Nanobody designs against a DUF3168 domain-containing protein

The target is a DUF3168 domain-containing protein from Sphingomonadaceae.

Target sequence: MSGADVVTGSDIIGALLRGYEPLTRFVPSDRIKAGRLGTTPLPALVITMISSVDRQTLKRGRMVRRTDRISVTVRAESHRDRKFAIRLIRLACADRTGRIAGAERVSVLTAGKGPEVDGPADSFEQAQDFKVSFDEPAF

Starting nanobody, numbered sequentially along the chain: QVQLVESGGGLVQPRGSLRLSCAASGFTDDDYLISWYRQAPGKEREMVSTIFGGGSVKNYSDSVKGRFTISRDNAKNTVYLHMNSLKPEDTAVYYCNAADPYNFPWGQGTQVTVSS

Backbone model:
């Protein structure tokens, strides 16, 4: 079930984050998780799909333009680390275009930041959202 | 303008110690990430250790954990790599470099040779 599986916005964001060396020097790749963080050492990131929407065209070829809203949540030990991580996440992902993670005509736009909130054990959390658009073959 | 200069390399015997220096100048704030890399003959450059400008984050590659320590002297704007328990496989040219937004070209580095 792997080789031809559908690429998601989470896969695209994950590839961009793990492929950006300045970020992975600050947040090692094994601290960039899907779904939840658990007891991952800080600073750490979690990638969450918020929603997925697609638009079909009625013209030639069955292509679907898919847009996923993806949230990247930082958990860090300080306000300064949280701020720096958010900056690196944006540098890694914002305004990226082209073929990414096997998906075609990718377009990544920022879609707002969540509030700065307290996390477990006095940690500092914030989310950076993205809208990830790409072409997906309609079946 | 921003500059990073490596120094402190040399010839040392196995199980010996050495301290490398990365002198930084021209940064307009202290929110920068400095990493040490090394490149042995015939091998790809690899990350060794990283420190965030405030010193709150320090990372090490598995090959150097427990033997190398990264530190920063803010008064001198200098990052140090303290290398202990050196092994022949630590022989390489060592480079320091900064993360974005300070995407520096690689310098000449400093040679470390561990040989009996």

All structures and binding effects described here are computed predictions, not measurements.

Trial 1. In terms of predicted binding, S56K with V57L is a large step backward from the starting design. In the binder's CDR2, S56 hydrogen-bonds to target D81, and V57 rests against target F26 and P43. Lysine might seem a natural partner for an aspartate, but both new side chains are longer and may not fit. The variant cannot be placed reliably, and the starting design remains the template.

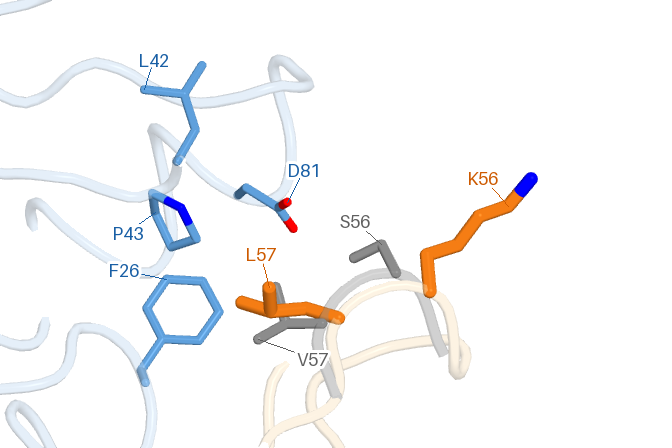
S56K and V57L overlaid on the earlier pose near target F26, P43 and D81, with old side chains gray, new ones orange and target residues blue. In every panel, a dashed line is a polar contact in that particular model; some don't hold up in repeat predictions, and the text doesn't count them.

Trial 2. Should L33P and V57D be adopted, the target is expected to be held far more weakly. CDR1's L33 lies against target R25, F26 and F84. Proline may distort the backbone there, while aspartate at 57 brings a charge to the greasy surface of target F26 and P43. No dependable pose emerges, and both swaps are dropped.

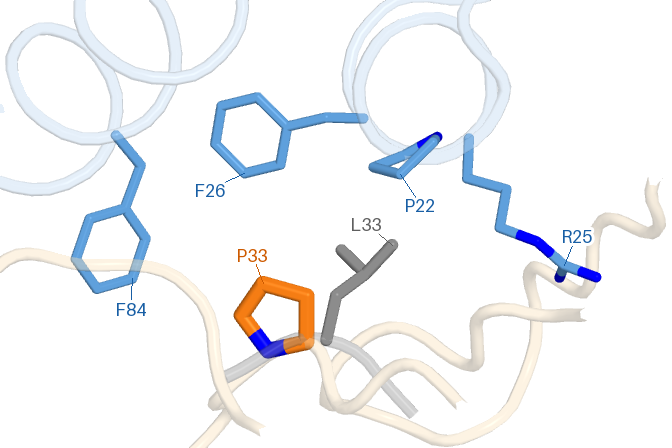
L33P beside target P22, R25, F26 and F84.

Trial 3. The binder is altered by F52Y. Its predicted grip is thereby tightened. In CDR2, F52 contacts target F26, R80 and F84; tyrosine stays against the two aromatic rings but leaves R80, and binder D100 loses touch with target P22. The added hydroxyl shows no hydrogen bond, so the contacts do not explain the gain. Y52 enters the template.

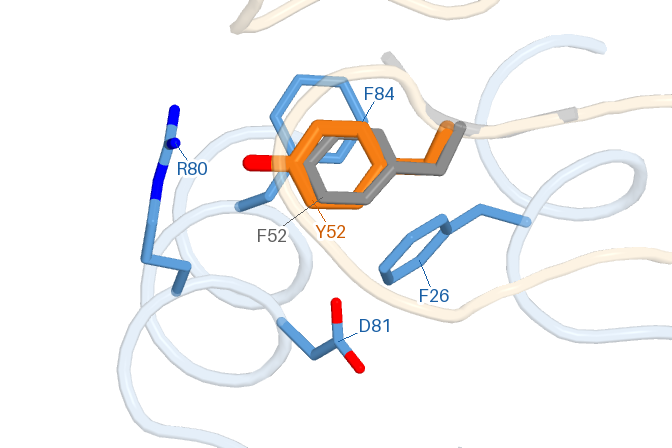
F52Y among target F26, R80, D81 and F84.

Trial 4. For Y52G with G54S, the computed binding outlook is very negative. Glycine at 52 removes the ring that meets target F26 and F84. Binder G54 hydrogen-bonds to target R80 through its backbone, and serine may disfavor the loop shape this requires. Either could explain why the variant finds no convincing placement. The template is unchanged.

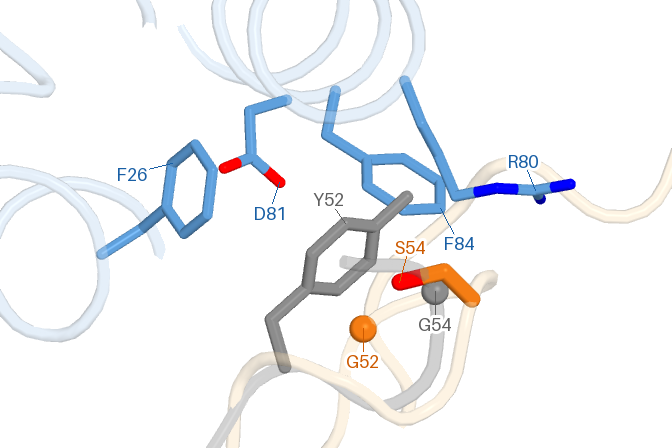
Y52G and G54S near target F26, R80, D81 and F84.

Trial 5. The predicted effect of Y52W with G54E is that binding gets much weaker. The modelled pose is too uncertain to give new contacts. Tryptophan is aromatic but may be too broad for the space by target F26 and F84. Glutamate could in principle pair with target R80, but it sacrifices glycine's backbone freedom and sits near the acidic target D81. Neither swap is kept.

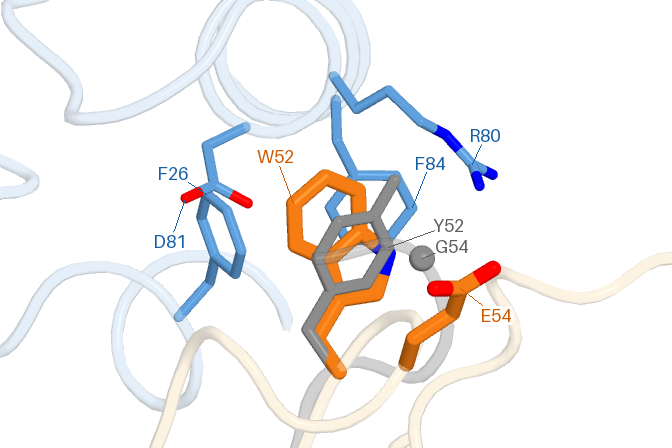
Y52W and G54E overlaid on the earlier pose, with target F26, R80, D81 and F84.

Trial 6. In terms of predicted binding, Y52H is a long step back from the template. Histidine still reaches target F26 and F84 and adds R80, but two other links to that arginine vanish: the salt bridge from binder D31 and the backbone hydrogen bond from binder G54. The smaller, more polar ring probably suits this aromatic patch poorly and unsettles its neighbors. Y52 stays.

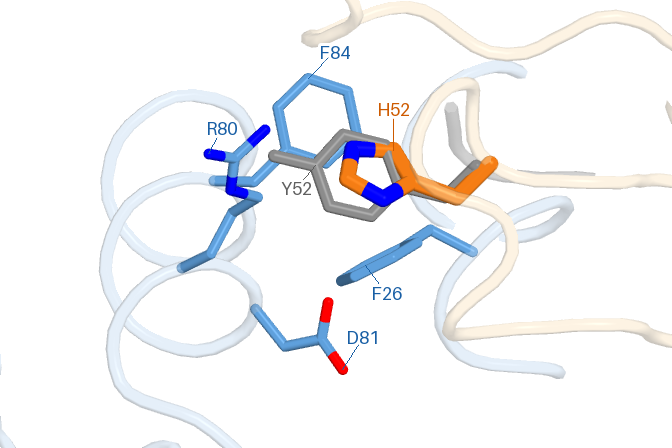
Y52H with target F26, R80, D81 and F84.

Trial 7. Should S56E be adopted, the modelled hold on the target becomes far weaker. The swap replaces the hydroxyl that bonds to target D81 with a longer, negative side chain, close to target E77 as well. No trustworthy pose results. Charge repulsion is a plausible cause, though length may also matter, since the lysine variant fares badly too. The swap is discarded.

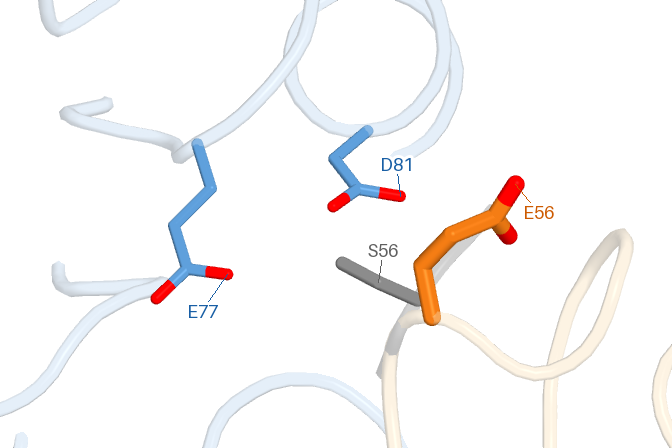
S56E overlaid on the earlier pose beside target E77 and D81.

Trial 8. The binder is altered by Y52L and S56T. Its computed grip is thereby greatly loosened. Leucine is hydrophobic but offers target F26 and F84 no flat ring, whereas threonine retains a hydroxyl that could serve target D81. That makes leucine the likelier cause, but the pose is uncertain and the pair cannot be separated here. The template stands.

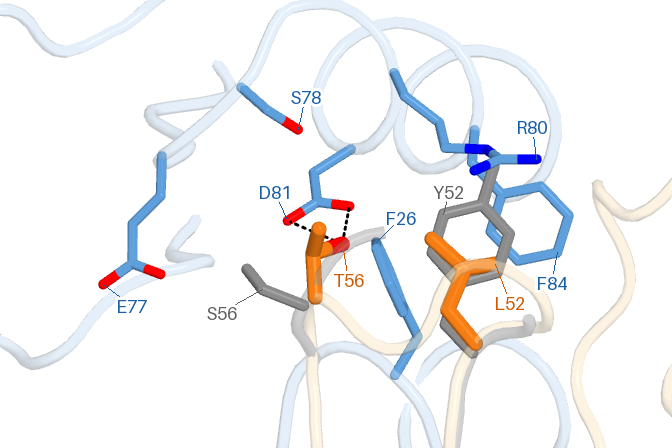
Y52L and S56T near target F26, E77, S78, R80, D81 and F84.

Trial 9. For I34L with S56T, the predicted binding outlook is positive. CDR1 position 34 has no lasting target contact with either residue. T56 keeps serine's hydrogen bond to target D81 and adds one from its backbone. In CDR3, N97 gains a hydrogen bond to target R25 and P101 meets target F84, while framework M47 leaves target R25. Threonine may steady the loop, though an indirect effect of L34 is also possible. Both join the template, which strengthens the suspicion about L52 in trial 8.

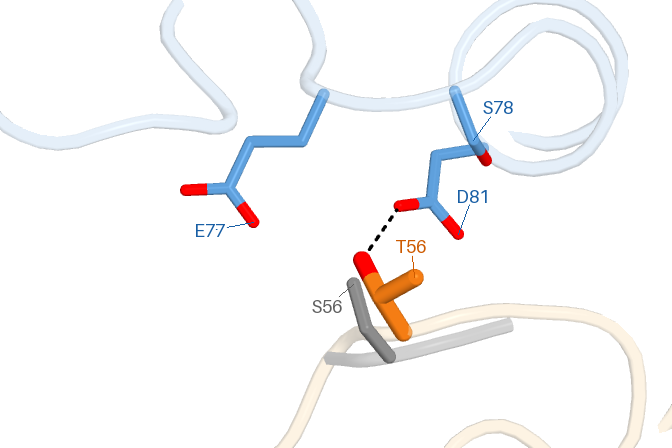
S56T beside target E77, S78 and D81.

Trial 10. The expected effect of Y52L with D100A is that binding gets far weaker. Y52 now contacts target F26, D81 and F84, and CDR3's D100 hydrogen-bonds to target Y20 and touches target P22. The swaps remove both the ring and the carboxylate, and the variant has no reliable pose. Leucine at 52 again accompanies a large loss, although A100 may contribute. Both are set aside.

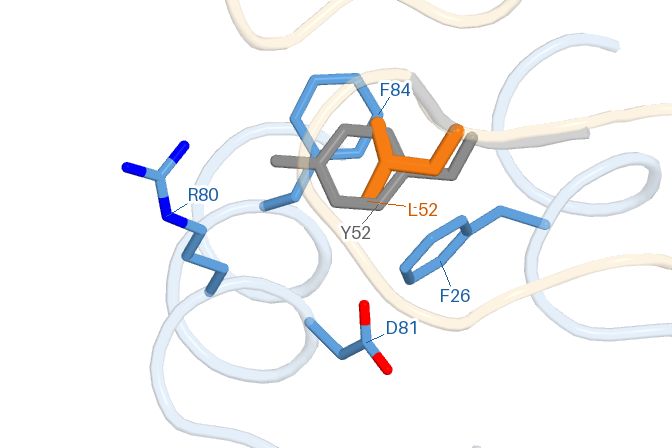
Y52L among target F26, R80, D81 and F84.

Trial 11. In terms of predicted binding, G53M with P101F is an improvement over the template. Neither glycine nor methionine at CDR2 position 53 makes steady contact. In CDR3, P101 touches target F84 and R87, and phenylalanine extends that coverage to L88 and L91 on the same helix. Binder Y52 also gains a hydrogen bond to target R80. Burying more hydrophobic surface is the most direct explanation, though M53 could help shape its loop. Both swaps carry forward.

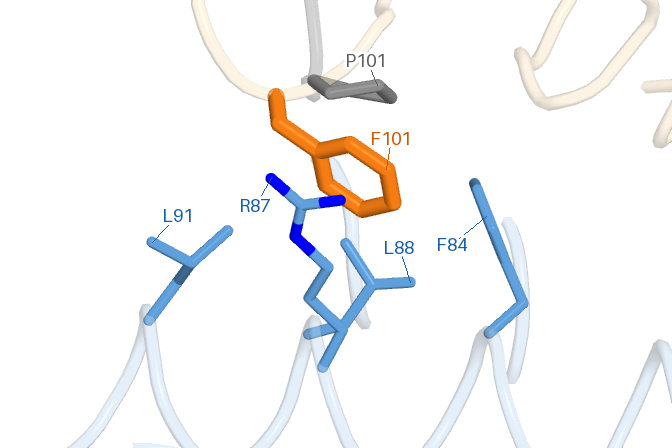
P101F against target F84, R87, L88 and L91.

Trial 12. Should V57T and F104N be adopted, the target is expected to be held about equally tightly. T57 keeps valine's contacts with target F26 and P43 and turns its contact with target D81 into hydrogen bonds. Binder T56 and N59 gain bonds to target E77 and R31, respectively. In CDR3, F104 only grazes target P22 and R25, and asparagine grazes R25 alone. The extra bonds bring no net gain, perhaps because they merely replace bonds to water. The template is retained.

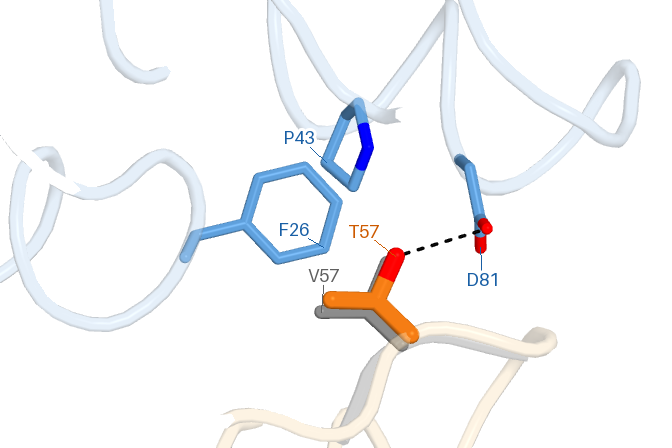
V57T beside target F26, P43 and D81.

Trial 13. The binder is altered by T50Y and Y102H. Its predicted grip is thereby loosened severely. CDR2's small T50 lies against target R25, where a tyrosine may have no room. CDR3's Y102 hydrogen-bonds to target R87, which the shorter histidine may not reach. With no credible pose, the causes remain entangled, and neither swap is taken up.

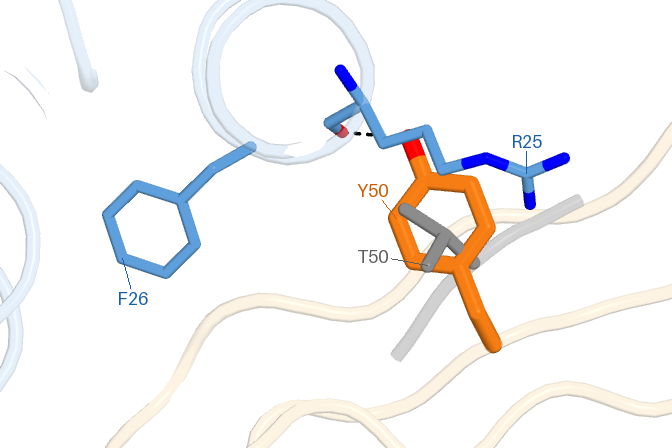
T50Y next to target R25 and F26.

Trial 14. For G55R with Y102F, the modelled binding outlook is strongly negative. CDR2's G55 just brushes target R80 and D81, so arginine adds bulk and positive charge beside another arginine. F102 lacks the hydroxyl that bonds to target R87. The variant cannot be positioned with confidence, and either change could be responsible. Both are dropped.

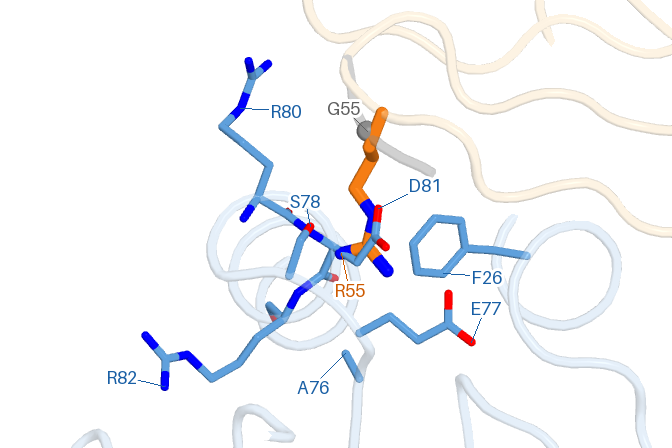
G55R overlaid on the earlier pose, with target F26, E77, R80, D81 and R82 among the residues drawn.

Trial 15. The predicted effect of D31T with G55T is that binding gets much weaker. CDR1's D31 forms a salt bridge with target R80 and touches target F84; neutral threonine cannot preserve the charge pairing. At 55, a branched residue may strain the glycine-rich turn. No clear pose is found to tell these apart, and the template stays.

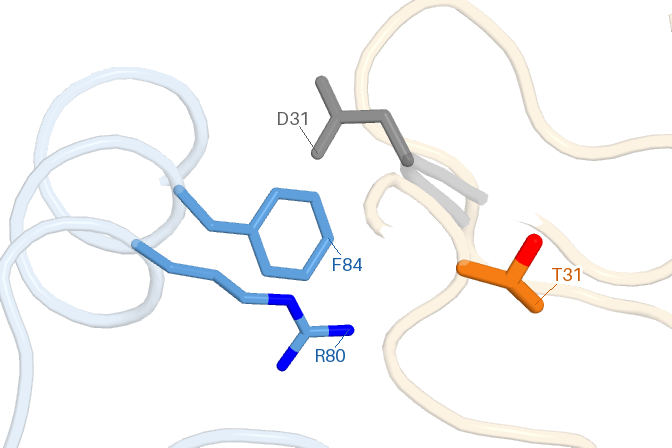
D31T near target R80 and F84.

Trial 16. In terms of predicted binding, S35M with F101L is a step backward. CDR1's S35 hydrogen-bonds to target R25, whereas methionine only leans against it. L101 keeps target F84 but gives up R87, L88 and L91. Binder A99 picks up target P22, apparently too little to compensate. The result fits a need for a broad ring at 101, though the lost hydrogen bond may matter as much. Neither swap is kept.

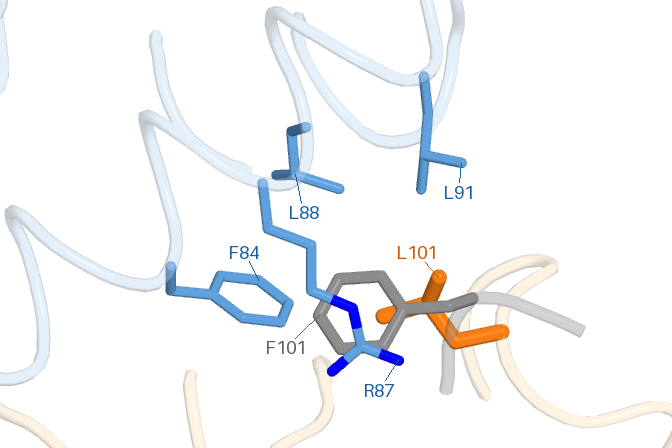
F101L with target F84, R87, L88 and L91.

Trial 17. Should D31V and N97W be adopted, the target is predicted to be held far more weakly. Valine removes D31's salt bridge to target R80, and tryptophan puts a large ring where N97 hydrogen-bonds to target R25. The placement becomes unreliable. Both variants that neutralize position 31 fare badly, though each carries a second swap. The template holds.

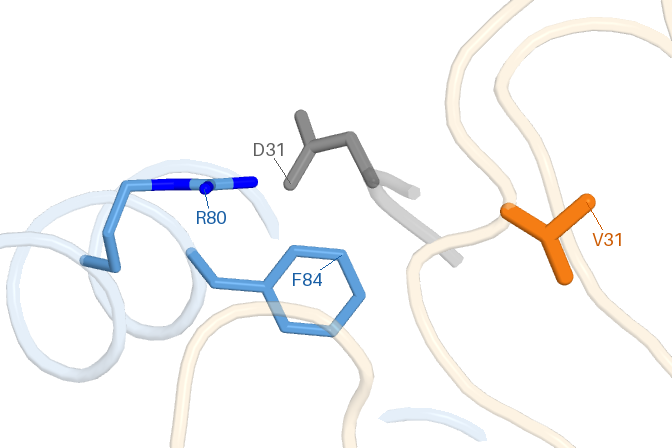
D31V overlaid on the earlier pose near target R80 and F84.

Trial 18. The binder is altered by Y52F. Its modelled grip is thereby kept about as it was. Phenylalanine preserves the contacts with target F26, R80, D81 and F84 but loses the hydrogen bond to R80, and binder D31 slips away from target F84. Despite trial 3, the hydroxyl seems dispensable in this setting, suggesting that the ring matters most. The template keeps Y52.

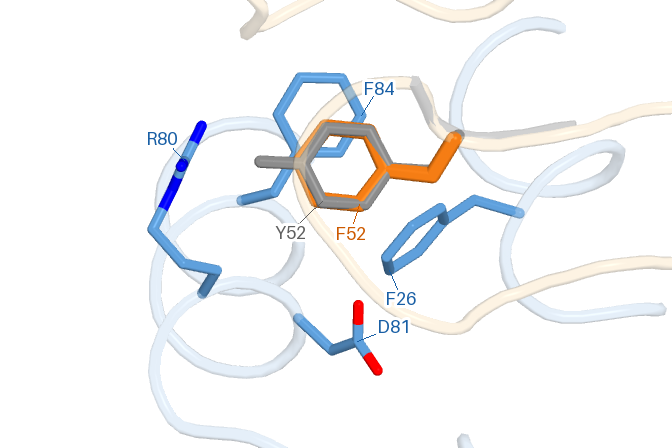
Y52F among target F26, R80, D81 and F84.

The best design is the template from trial 11, carrying I34L, F52Y, G53M, S56T and P101F. It is predicted to bind far better than the start, with a confidently modelled interface.

Final sequence: QVQLVESGGGLVQPRGSLRLSCAASGFTDDDYLLSWYRQAPGKEREMVSTIYMGGTVKNYSDSVKGRFTISRDNAKNTVYLHMNSLKPEDTAVYYCNAADFYNFPWGQGTQVTVSS

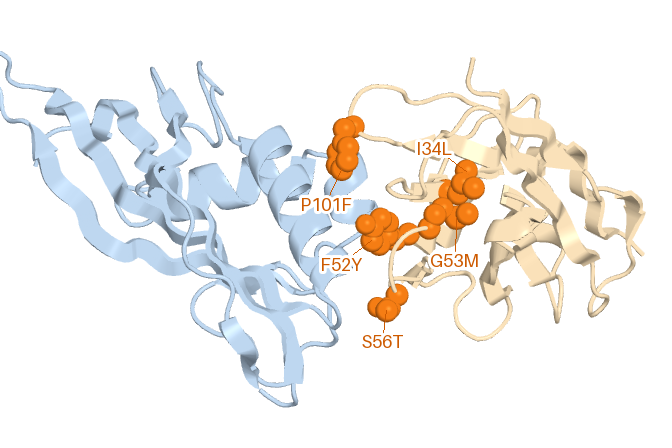
The final complex, with the target pale blue, the binder pale orange and side chains that differ from the start as orange spheres.

The predictions favor a binder that covers the target's hydrophobic surface with well-fitted rings. Tyrosine or phenylalanine at 52 meets target F26 and F84, supported by binder L33, and phenylalanine at 101 spans target F84, R87, L88 and L91. A compact residue at 57, valine or apparently threonine, covers target F26 and P43.

Around this core, the favored design answers each charged residue. Target R80 takes salt bridges from binder D30 and D31 and a backbone hydrogen bond from binder G54. Target D81 suits a short hydroxyl side chain at 56, threonine in the best design. Target R25 hydrogen-bonds with binder S35, Y37 and N97, and binder Y37 also bonds to target E21. Binder N59 engages the backbone of target R25 and F26, and binder Y102 bonds to target R87.

The clearest swaps to avoid are histidine at 52 and glutamate at 56, each predicted to be very damaging alone. Paired swaps also argue, less firmly, against glycine, leucine or tryptophan at 52, replacing the glycines at 54 and 55, neutralizing D31, removing the hydroxyl at 102, and crowding target R25 with bulky residues at binder positions 35, 50 or 97.